# A nanobody against an acyl-CoA-binding protein

The target was an acyl-CoA-binding protein from a Myxococcales bacterium: MSREEFDQARSRLDASKRSVDVTTQLELYGLYKQATEGDVQGSRPGALNIKARAKWDAWATRKGMSASEAQQAYVDLANQILEG

The starting binder was this nanobody: QVQLVESGGGLVQPGGSLRLSCAASGFTLSDYENYWVRQAPGKGPEWLSHMSREDGTTKYTDSVKGRFTISRDNAKNTLYLQMNSLKPDDTAVYYCVAIKYSGTLEFYWGQGTQVTVSS

Structure prediction before any mutation:
């Protein structure tokens, strides 16, 4: 999977008006972070910090994936959303 | 300045009703997926209701179907949650959430409003 295909998928999603549930939005976020920044960093946020915890958990679910694997998974999910 | 402000919480008896409001500023709610989320003491967050940015279609979790109604007034840029037939188990802090996906997840979250259902 090329970096160009990954960047194009992100751009297509940004331009799209397609509705995506919160689970899928967090999955896209986690894959993007894994692809661009690697494994999750820091400690899991506290229970009262619901927003930060949700984002951390979404990223942490992808721990161990290579950048290439995360890029491919992101592109596959983006295509599924955009096609239908 | 981007902001979501919830209001309308309070103390109510079982069987009662409340209407929560969420006023948005700095962005247009209808461009985002809109949610109501609650967190009860000692429990994880529960995503109750969703309004689609695509066509305004609504969805609800089973625990609130038939009792809660999400709605939005685009002219006022305000999201609502009408809560009927309230039960003690509905006691929680309620949050309004607006999300738009991308590589940079735009994830706006209010500070919450307390709802307490007690005799």
């Amino acid at each position: 999977m090329s970096r160009e295909e990954f960047d194009q998928a992100r751009s297509r999603l940004d331009a799209s008006k397609r509705s995506v549930d919160v689970t899928t939005q967090l999955e896209l976020y986690g894959l993007y972070k894994q692809a661009t920044e690697g494994d999750v960093q820091g400690s899991r946020p506290g229970a009262l910090n619901i927003k930060a915890r949700a984002k951390w958990d979404a990223w942490a679910t992808r721990k161990g994936m290579s950048a290439s694997e995360a890029q491919q998974a992101y592109v596959d999910l983006a295509n599924q959303i955009l096609e239908g | 300045q981007v902001q979501l402000v919830e209001s309308g919480g309070g103390l109510v008896q079982p069987g009662g009703s409340l209407r929560l409001s969420c006023a948005a500023s700095g962005f247009t709610l209808s461009d985002y997926e809109n949610y109501w989320v609650r967190q009860a003491p000692g429990k994880g967050p529960e995503w109750l209701s969703h309004m689609s940015r695509e066509d305004g279609t609504t969805k609800y979790t089973d625990s609130v179907k038939g009792r809660f109604t999400i709605s939005r007034d685009n002219a006022k840029n305000t999201l609502y949650l009408q809560m009927n037939s309230l039960k003690p188990d509905d006691t929680a802090v309620y949050y309004c959430v607006a999300i738009k996906y991308s590589g940079t997840l735009e994830f706006y979250w209010g500070q919450g409003t307390q709802v307490t259902v007690s005799s």

The site combined several target helices with adjoining loops. The binder's CDR1 and CDR2 met the target around Ser19 and Val22, CDR3 lay across helical residues including Gln25, Tyr29 and Lys55, and the framework covered Ile50. Numbering is sequential along each chain, not an antibody scheme. Every structure and binding effect here was computed, not measured.

## CDR3 and its neighbours on the helical face

The first variant changed Leu105 to Phe, replacing a leucine that packed against the target's Tyr29 and Lys55. The change seemed to hurt predicted binding. The ring kept Tyr29 but traded Lys55 for Leu28. Binder residues Tyr35, Arg53 and Tyr101 each lost a hydrogen bond, although Tyr35 found another, so the extra bulk probably shifted the fit.

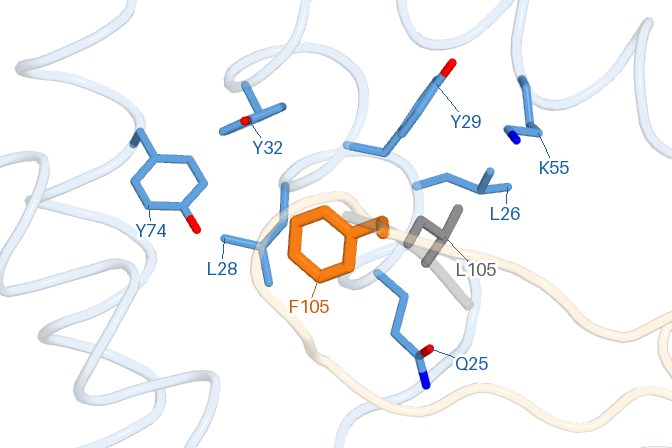
Leu105 to Phe near target Leu28, Tyr29 and Lys55, with the old side chain gray, the new one orange and target residues blue. Dashes in these pictures mark polar contacts in a single prediction; some don't hold up in repeat predictions, and the text doesn't count them.

Next came Tyr35 to Gln. The tyrosine rested on target Val22 and hydrogen-bonded to its backbone. Predicted affinity stood far below that of the running best. No reliable pose emerged. Glutamine can hydrogen-bond, but probably could not replace a ring lying against valine.

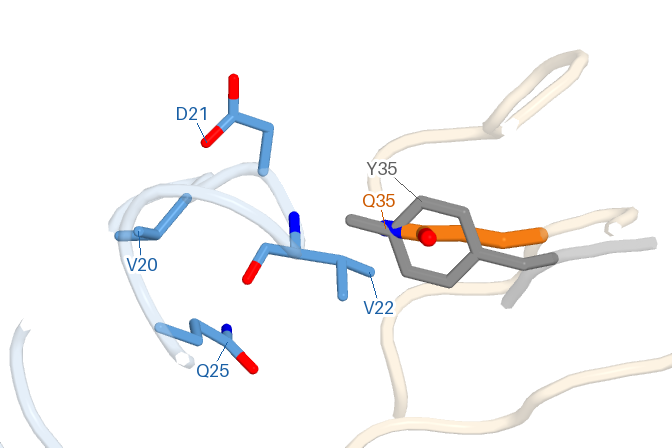
Tyr35 to Gln beside target Val20, Asp21, Val22 and Gln25.

Lys100 to Ser shortened a side chain that only grazed target Gln25. The binder ended up binding worse in the model. Its placement was uncertain, and so faint a contact explained little; length or positive charge may have mattered.

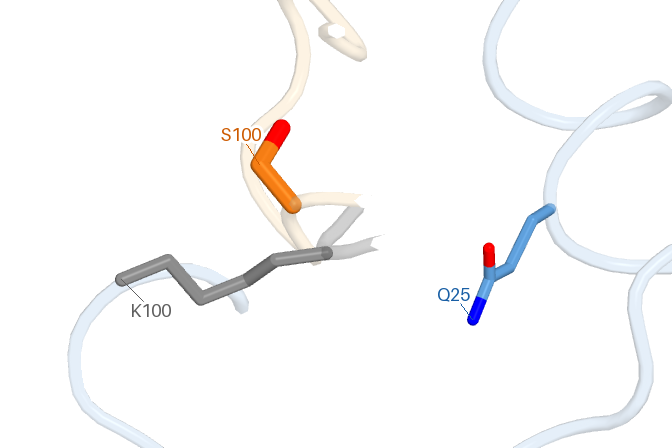
Lys100 to Ser beside target Gln25.

One variant combined His50 to Ile with Lys100 to Glu. The old residues lightly brushed target Ser19 and Gln25, respectively. In predicted binding, the pair made the binder far inferior to the running best. There was no dependable pose, and the loss of the imidazole could not be separated from the charge reversal.

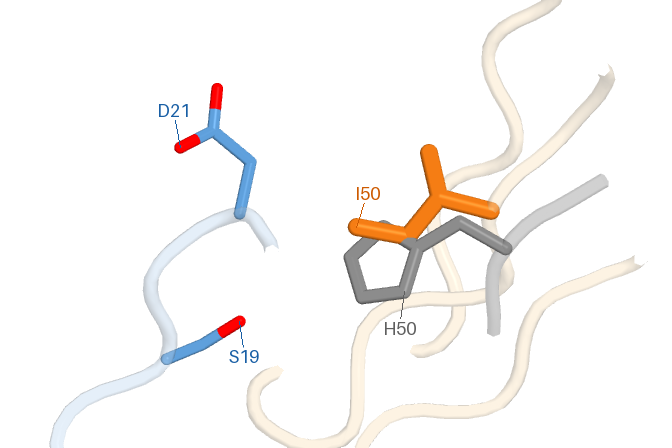
His50 to Ile beside target Ser19 and Asp21.

Tyr35 to Thr revisited the ring that covered target Val22 and bonded to its backbone. With this mutation, predicted binding was reduced. The pose was again unresolved. Like glutamine, threonine lacks a broad aromatic face, suggesting that polarity alone was insufficient here.

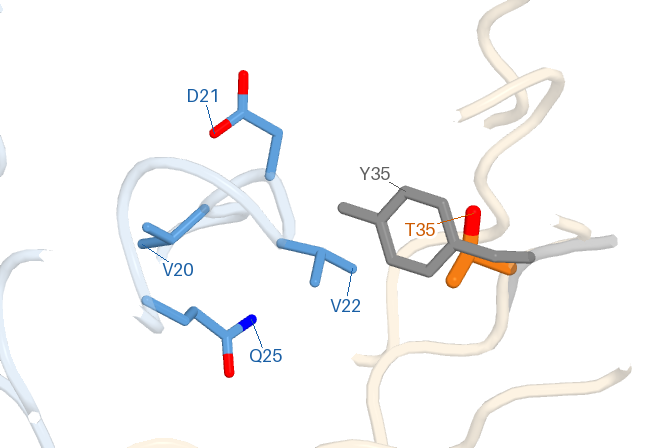
Tyr35 to Thr beside target Val20, Asp21, Val22 and Gln25.

Ile99 to Arg was paired with Ser102 to Val. The isoleucine packed against target Val22 and Gln25, while the serine skimmed Asp14. The changes seemed to hurt badly in the prediction. No trustworthy pose resulted. A long, charged arginine may have crowded the space beside Val22, but either mutation could have been responsible.

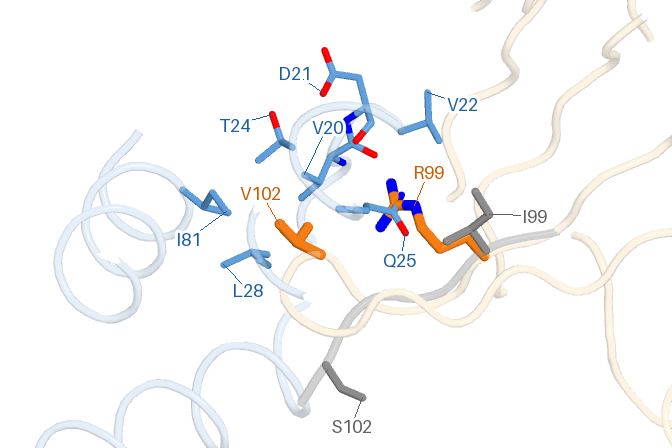
Ile99 to Arg and Ser102 to Val, laid onto the earlier design's pose, with target Val22, Gln25 and Leu28.

## The target loop around Ser19

Glu33 to Thr came together with Arg53 to Tyr. Glu33 hydrogen-bonded to target Ser19 and the Val20 backbone; Arg53 bonded to the backbones of Ser16 and Arg18 and leaned on Lys17. Computed affinity stood far below that of the running best. The binder could not be placed with confidence. Both mutations removed long polar side chains suited to exposed backbone, so their shares of the loss were unknown.

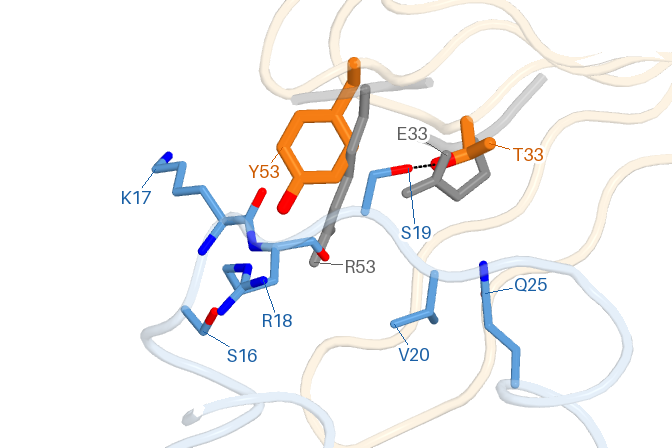
Glu33 to Thr and Arg53 to Tyr along target Ser16 to Val20.

Arg53 to Tyr was also combined with Ser102 to Leu, replacing the arginine that held the target loop and the serine at the edge of Asp14. The binder was predicted to end up binding worse. Its pose remained uncertain. Tyrosine cannot donate several hydrogen bonds as arginine can, a plausible cause, though Arg53 was never changed alone.

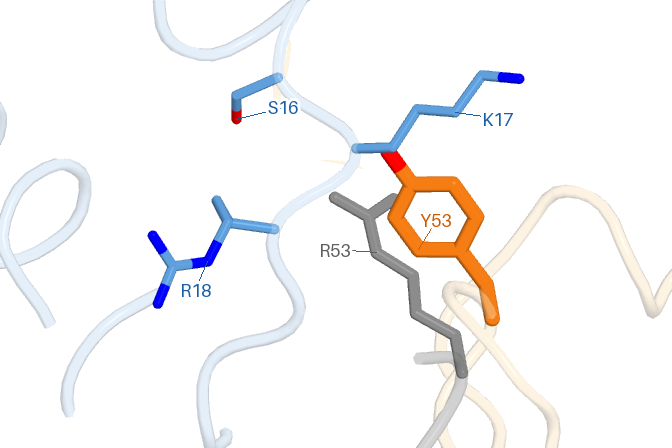
Arg53 to Tyr beside target Ser16, Lys17 and Arg18.

## CDR3 between Gln25 and Asp14

Lys100 to Arg replaced the lysine that made only glancing contact with target Gln25. In predicted binding, this made the binder superior to the running best, and it was carried forward. The backbone of Arg100 now hydrogen-bonded to Gln25. Since the side chain did not make that bond, arginine probably helped position the loop while preserving the length and charge that serine had lacked.

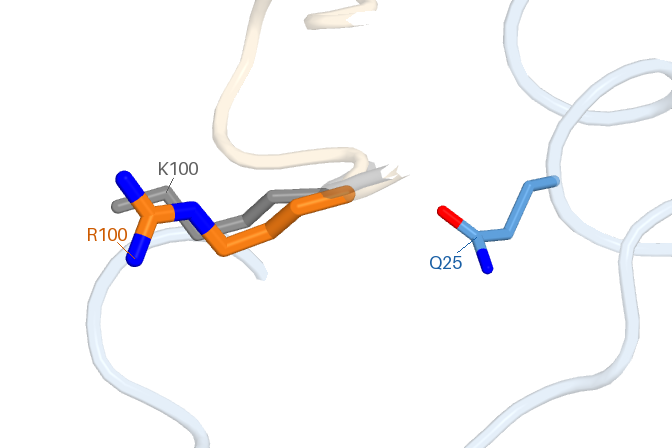
Lys100 to Arg beside target Gln25.

Ser102 to Ile enlarged the residue that just reached target Asp14. With it applied, modelled binding was reduced. Isoleucine did pack against Asp14, but a branched hydrocarbon may have shielded the carboxylate from water while offering no polar partner.

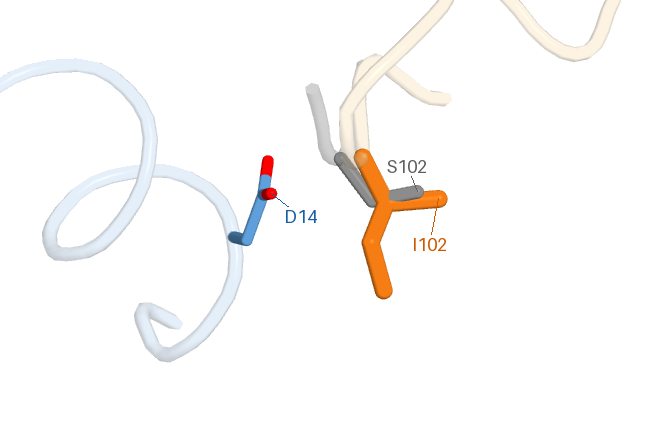
Ser102 to Ile beside target Asp14.

The next variant joined Ile99 to Thr with Tyr101 to Gln. In the running best, Ile99 packed against target Gln25. Tyr101 touched Gln25, Leu28, Tyr29 and Tyr74, hydrogen-bonding to Tyr74 and, through its backbone, to Gln25. The changes seemed to help predicted binding, and both were kept.

Thr99 hydrogen-bonded to Gln25, while Gln101 lay against Leu13 and Leu28 and retained the backbone bond. The binder's Gly103 gained a backbone bond to target Asp14, Thr104 met Tyr32, and Leu105 traded Lys55 for Gln25. Smaller polar residues may have let CDR3 settle more favorably, but neither mutation could be credited alone.

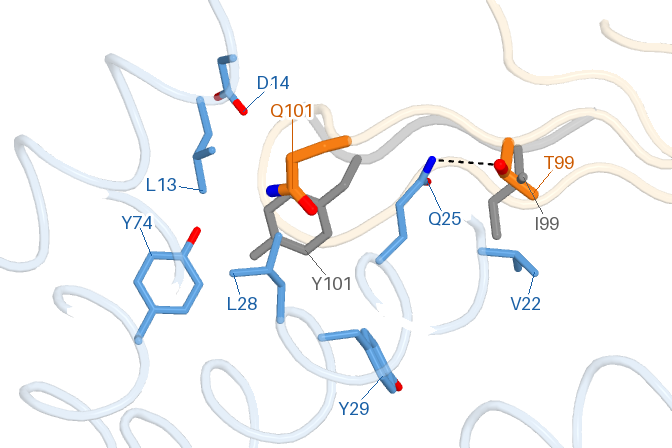
Ile99 to Thr and Tyr101 to Gln among target Leu13, Gln25, Leu28 and Tyr74.

Gln101 to Phe put a ring where glutamine touched target Leu13 and Leu28 and made a backbone bond to Gln25. Predicted affinity stood below that of the new running best. Phenylalanine kept those contacts and added packing on Gln25 and Tyr74, but binder Thr104 left Tyr32. Filling this spot apparently displaced another part of the loop.

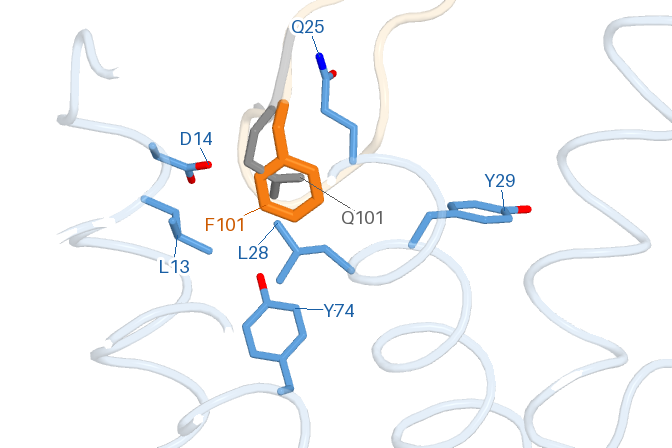
Gln101 to Phe among target Leu13, Gln25, Leu28 and Tyr74.

Ser102 to Pro again altered the serine bordering target Asp14. The binder ended up binding far worse in the model. Proline packed against Leu13, Asp14 and Leu28, yet binder Glu33 and Arg53 lost their bonds to the Val20 and Arg18 backbones. Its rigid ring probably reshaped CDR3 and shifted the binder, a cost that new contacts elsewhere did not repay.

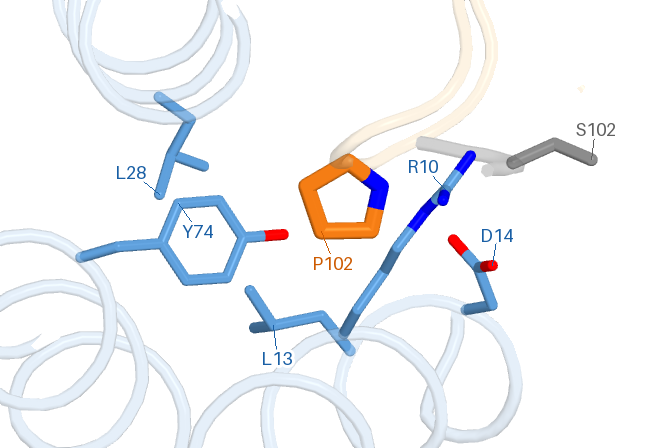
Ser102 to Pro near target Leu13, Asp14 and Leu28, with the old binder laid onto the new pose.

## Along CDR3 and the edges of the site

Thr104 to Glu introduced a negative charge where threonine rested on target Tyr32. In predicted binding, the binder was on par with the running best, which kept Thr104. Glutamate preserved the Tyr32 contact but sat near the target's like-charged Glu37, which may have offset any benefit.

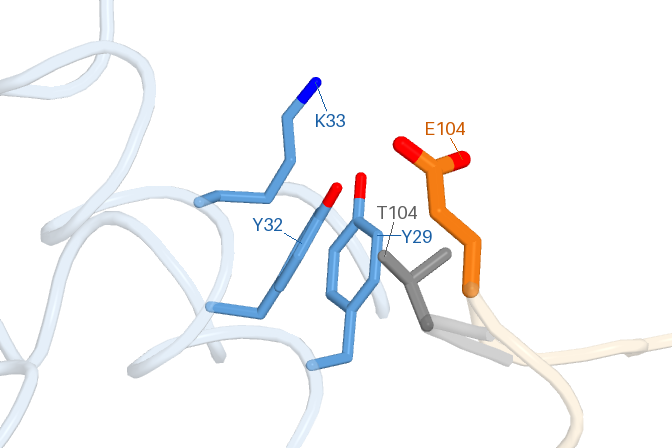
Thr104 to Glu beside target Tyr29, Tyr32 and Lys33.

Thr104 to Arg placed the opposite charge at the same contact with target Tyr32. With this mutation, computed binding was reduced. Arginine found no stable partner, and binder Arg53 lost its bond to the Arg18 backbone. Staying against Tyr32, as threonine and glutamate did, appeared to matter more than charge.

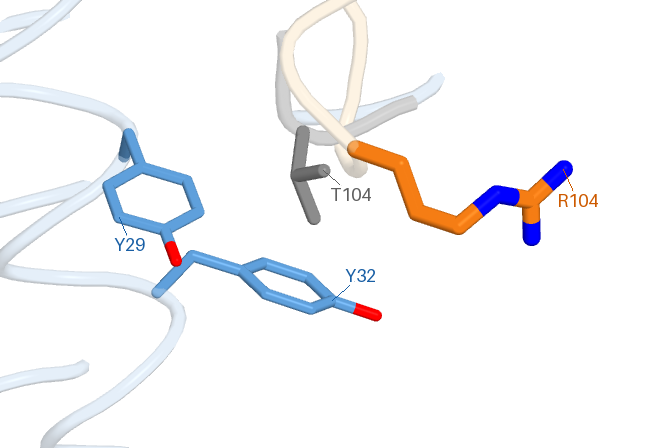
Thr104 to Arg beside target Tyr29 and Tyr32.

Thr99 to Leu replaced the hydroxyl that bonded to target Gln25. The change seemed to hurt predicted binding severely. Leucine packed against Val22 and Gln25, but binder Arg100 lost its bond to Gln25, Gln101 left Leu13, and Phe107 left Val22. A larger, nonpolar residue probably both forfeited the hydrogen bond and pushed its neighbours away.

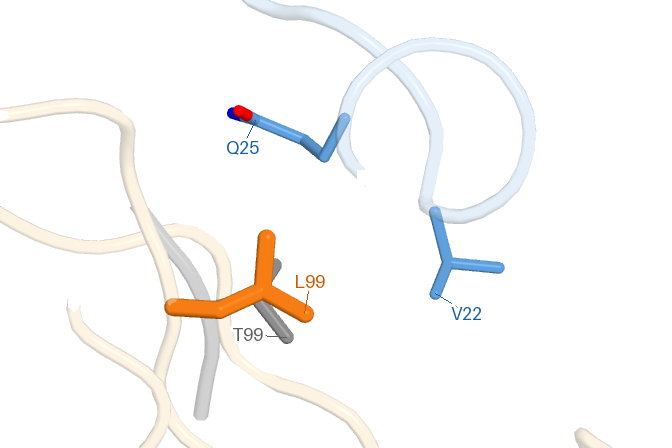
Thr99 to Leu beside target Val22 and Gln25.

Glu33 to Tyr was combined with Phe107 to Thr. Glu33 bonded to and packed against target Ser19 and Val20. Phe107 touched Val22, Lys51, Ala54 and Lys55, with a backbone bond to Lys51. Predicted affinity stood far below that of the running best. No credible pose was found. A polar anchor and a broad packing surface had gone together, and either could explain the loss.

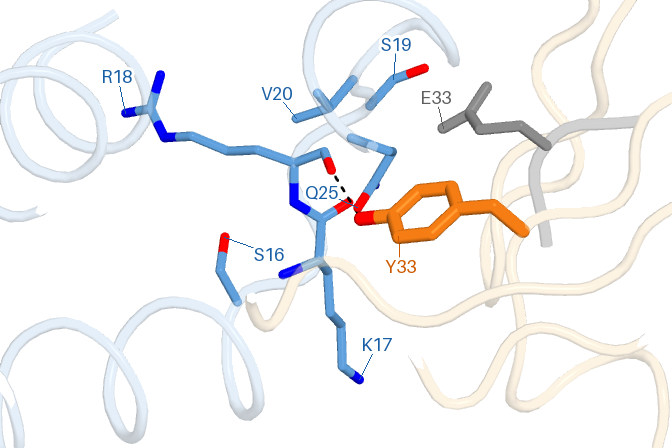
Glu33 to Tyr along target Ser16 to Val20.

Gly103 to Asn added a side chain where the glycine backbone bonded to target Asp14. The binder was predicted to end up binding far worse. That bond disappeared, and asparagine merely brushed Arg10 and Tyr32. Binder Thr104, Phe107 and Arg53 each lost a contact too. The loop probably needed glycine's small size or backbone freedom.

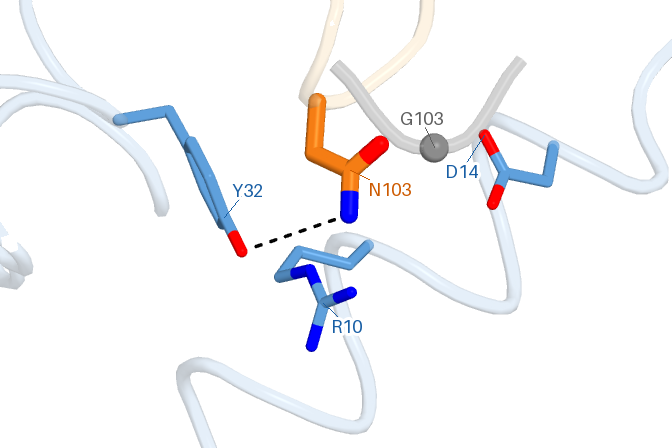
Gly103 to Asn near target Arg10, Asp14 and Tyr32.

Ser102 to Tyr put an aromatic ring in place of the serine that grazed target Asp14. In predicted binding, this made the binder superior to the running best, and it was kept. Tyr102 packed against Asp14, and binder Thr104 gained Tyr29. Isoleucine and proline had also touched Asp14, so contact alone was no explanation; a flat, partly polar side chain may have suited the acid without distorting the loop.

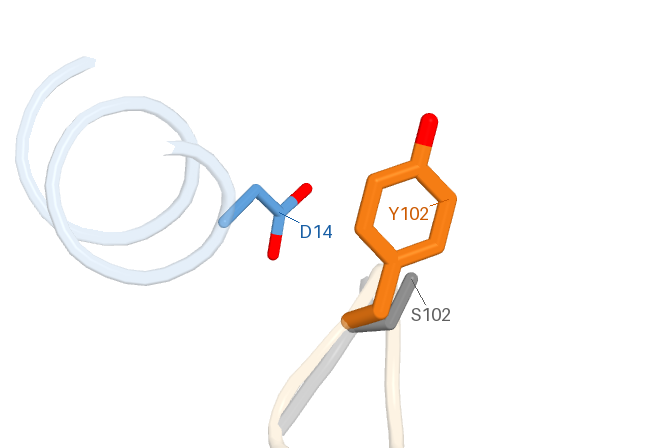
Ser102 to Tyr beside target Asp14.

## The whole interface

The best design carried Ile99 to Thr, Lys100 to Arg, Tyr101 to Gln and Ser102 to Tyr: QVQLVESGGGLVQPGGSLRLSCAASGFTLSDYENYWVRQAPGKGPEWLSHMSREDGTTKYTDSVKGRFTISRDNAKNTLYLQMNSLKPDDTAVYYCVATRQYGTLEFYWGQGTQVTVSS

It was predicted to bind far better than the starting nanobody, with a confidently modelled interface.

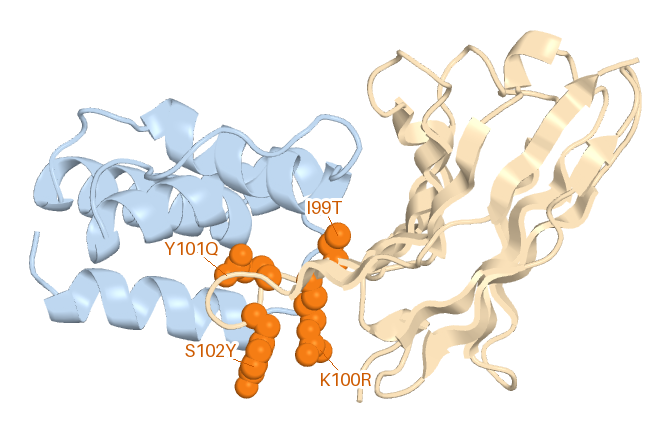
The final complex, with the target pale blue, the binder pale orange and side chains differing from the start as orange spheres.

The predictions favored an aromatic Tyr35 over target Val22. The final model also held the Ser16 to Val20 loop through polar Glu33, Ser52, Arg53 and Glu54, and covered the surface around Ile50 and Lys51 with Pro45, Tyr95, Phe107 and Trp109. These positions were either untested or changed only in pairs, so their individual importance remained uncertain.

In CDR3, the predictions favored a small hydrogen-bonding Thr99 at target Gln25, a long basic Arg100, a slim Gln101 against Leu13 and Leu28, and Tyr102 with a flexible Gly103 at Asp14. Position 104 did best with threonine or glutamate against Tyr32, and position 105 with leucine against Tyr29. They argued against leucine at 99, phenylalanine at 101 or 105, isoleucine or proline at 102, asparagine at 103 and arginine at 104. Above all, they disfavored extra local packing that came at the expense of contacts elsewhere in the interface.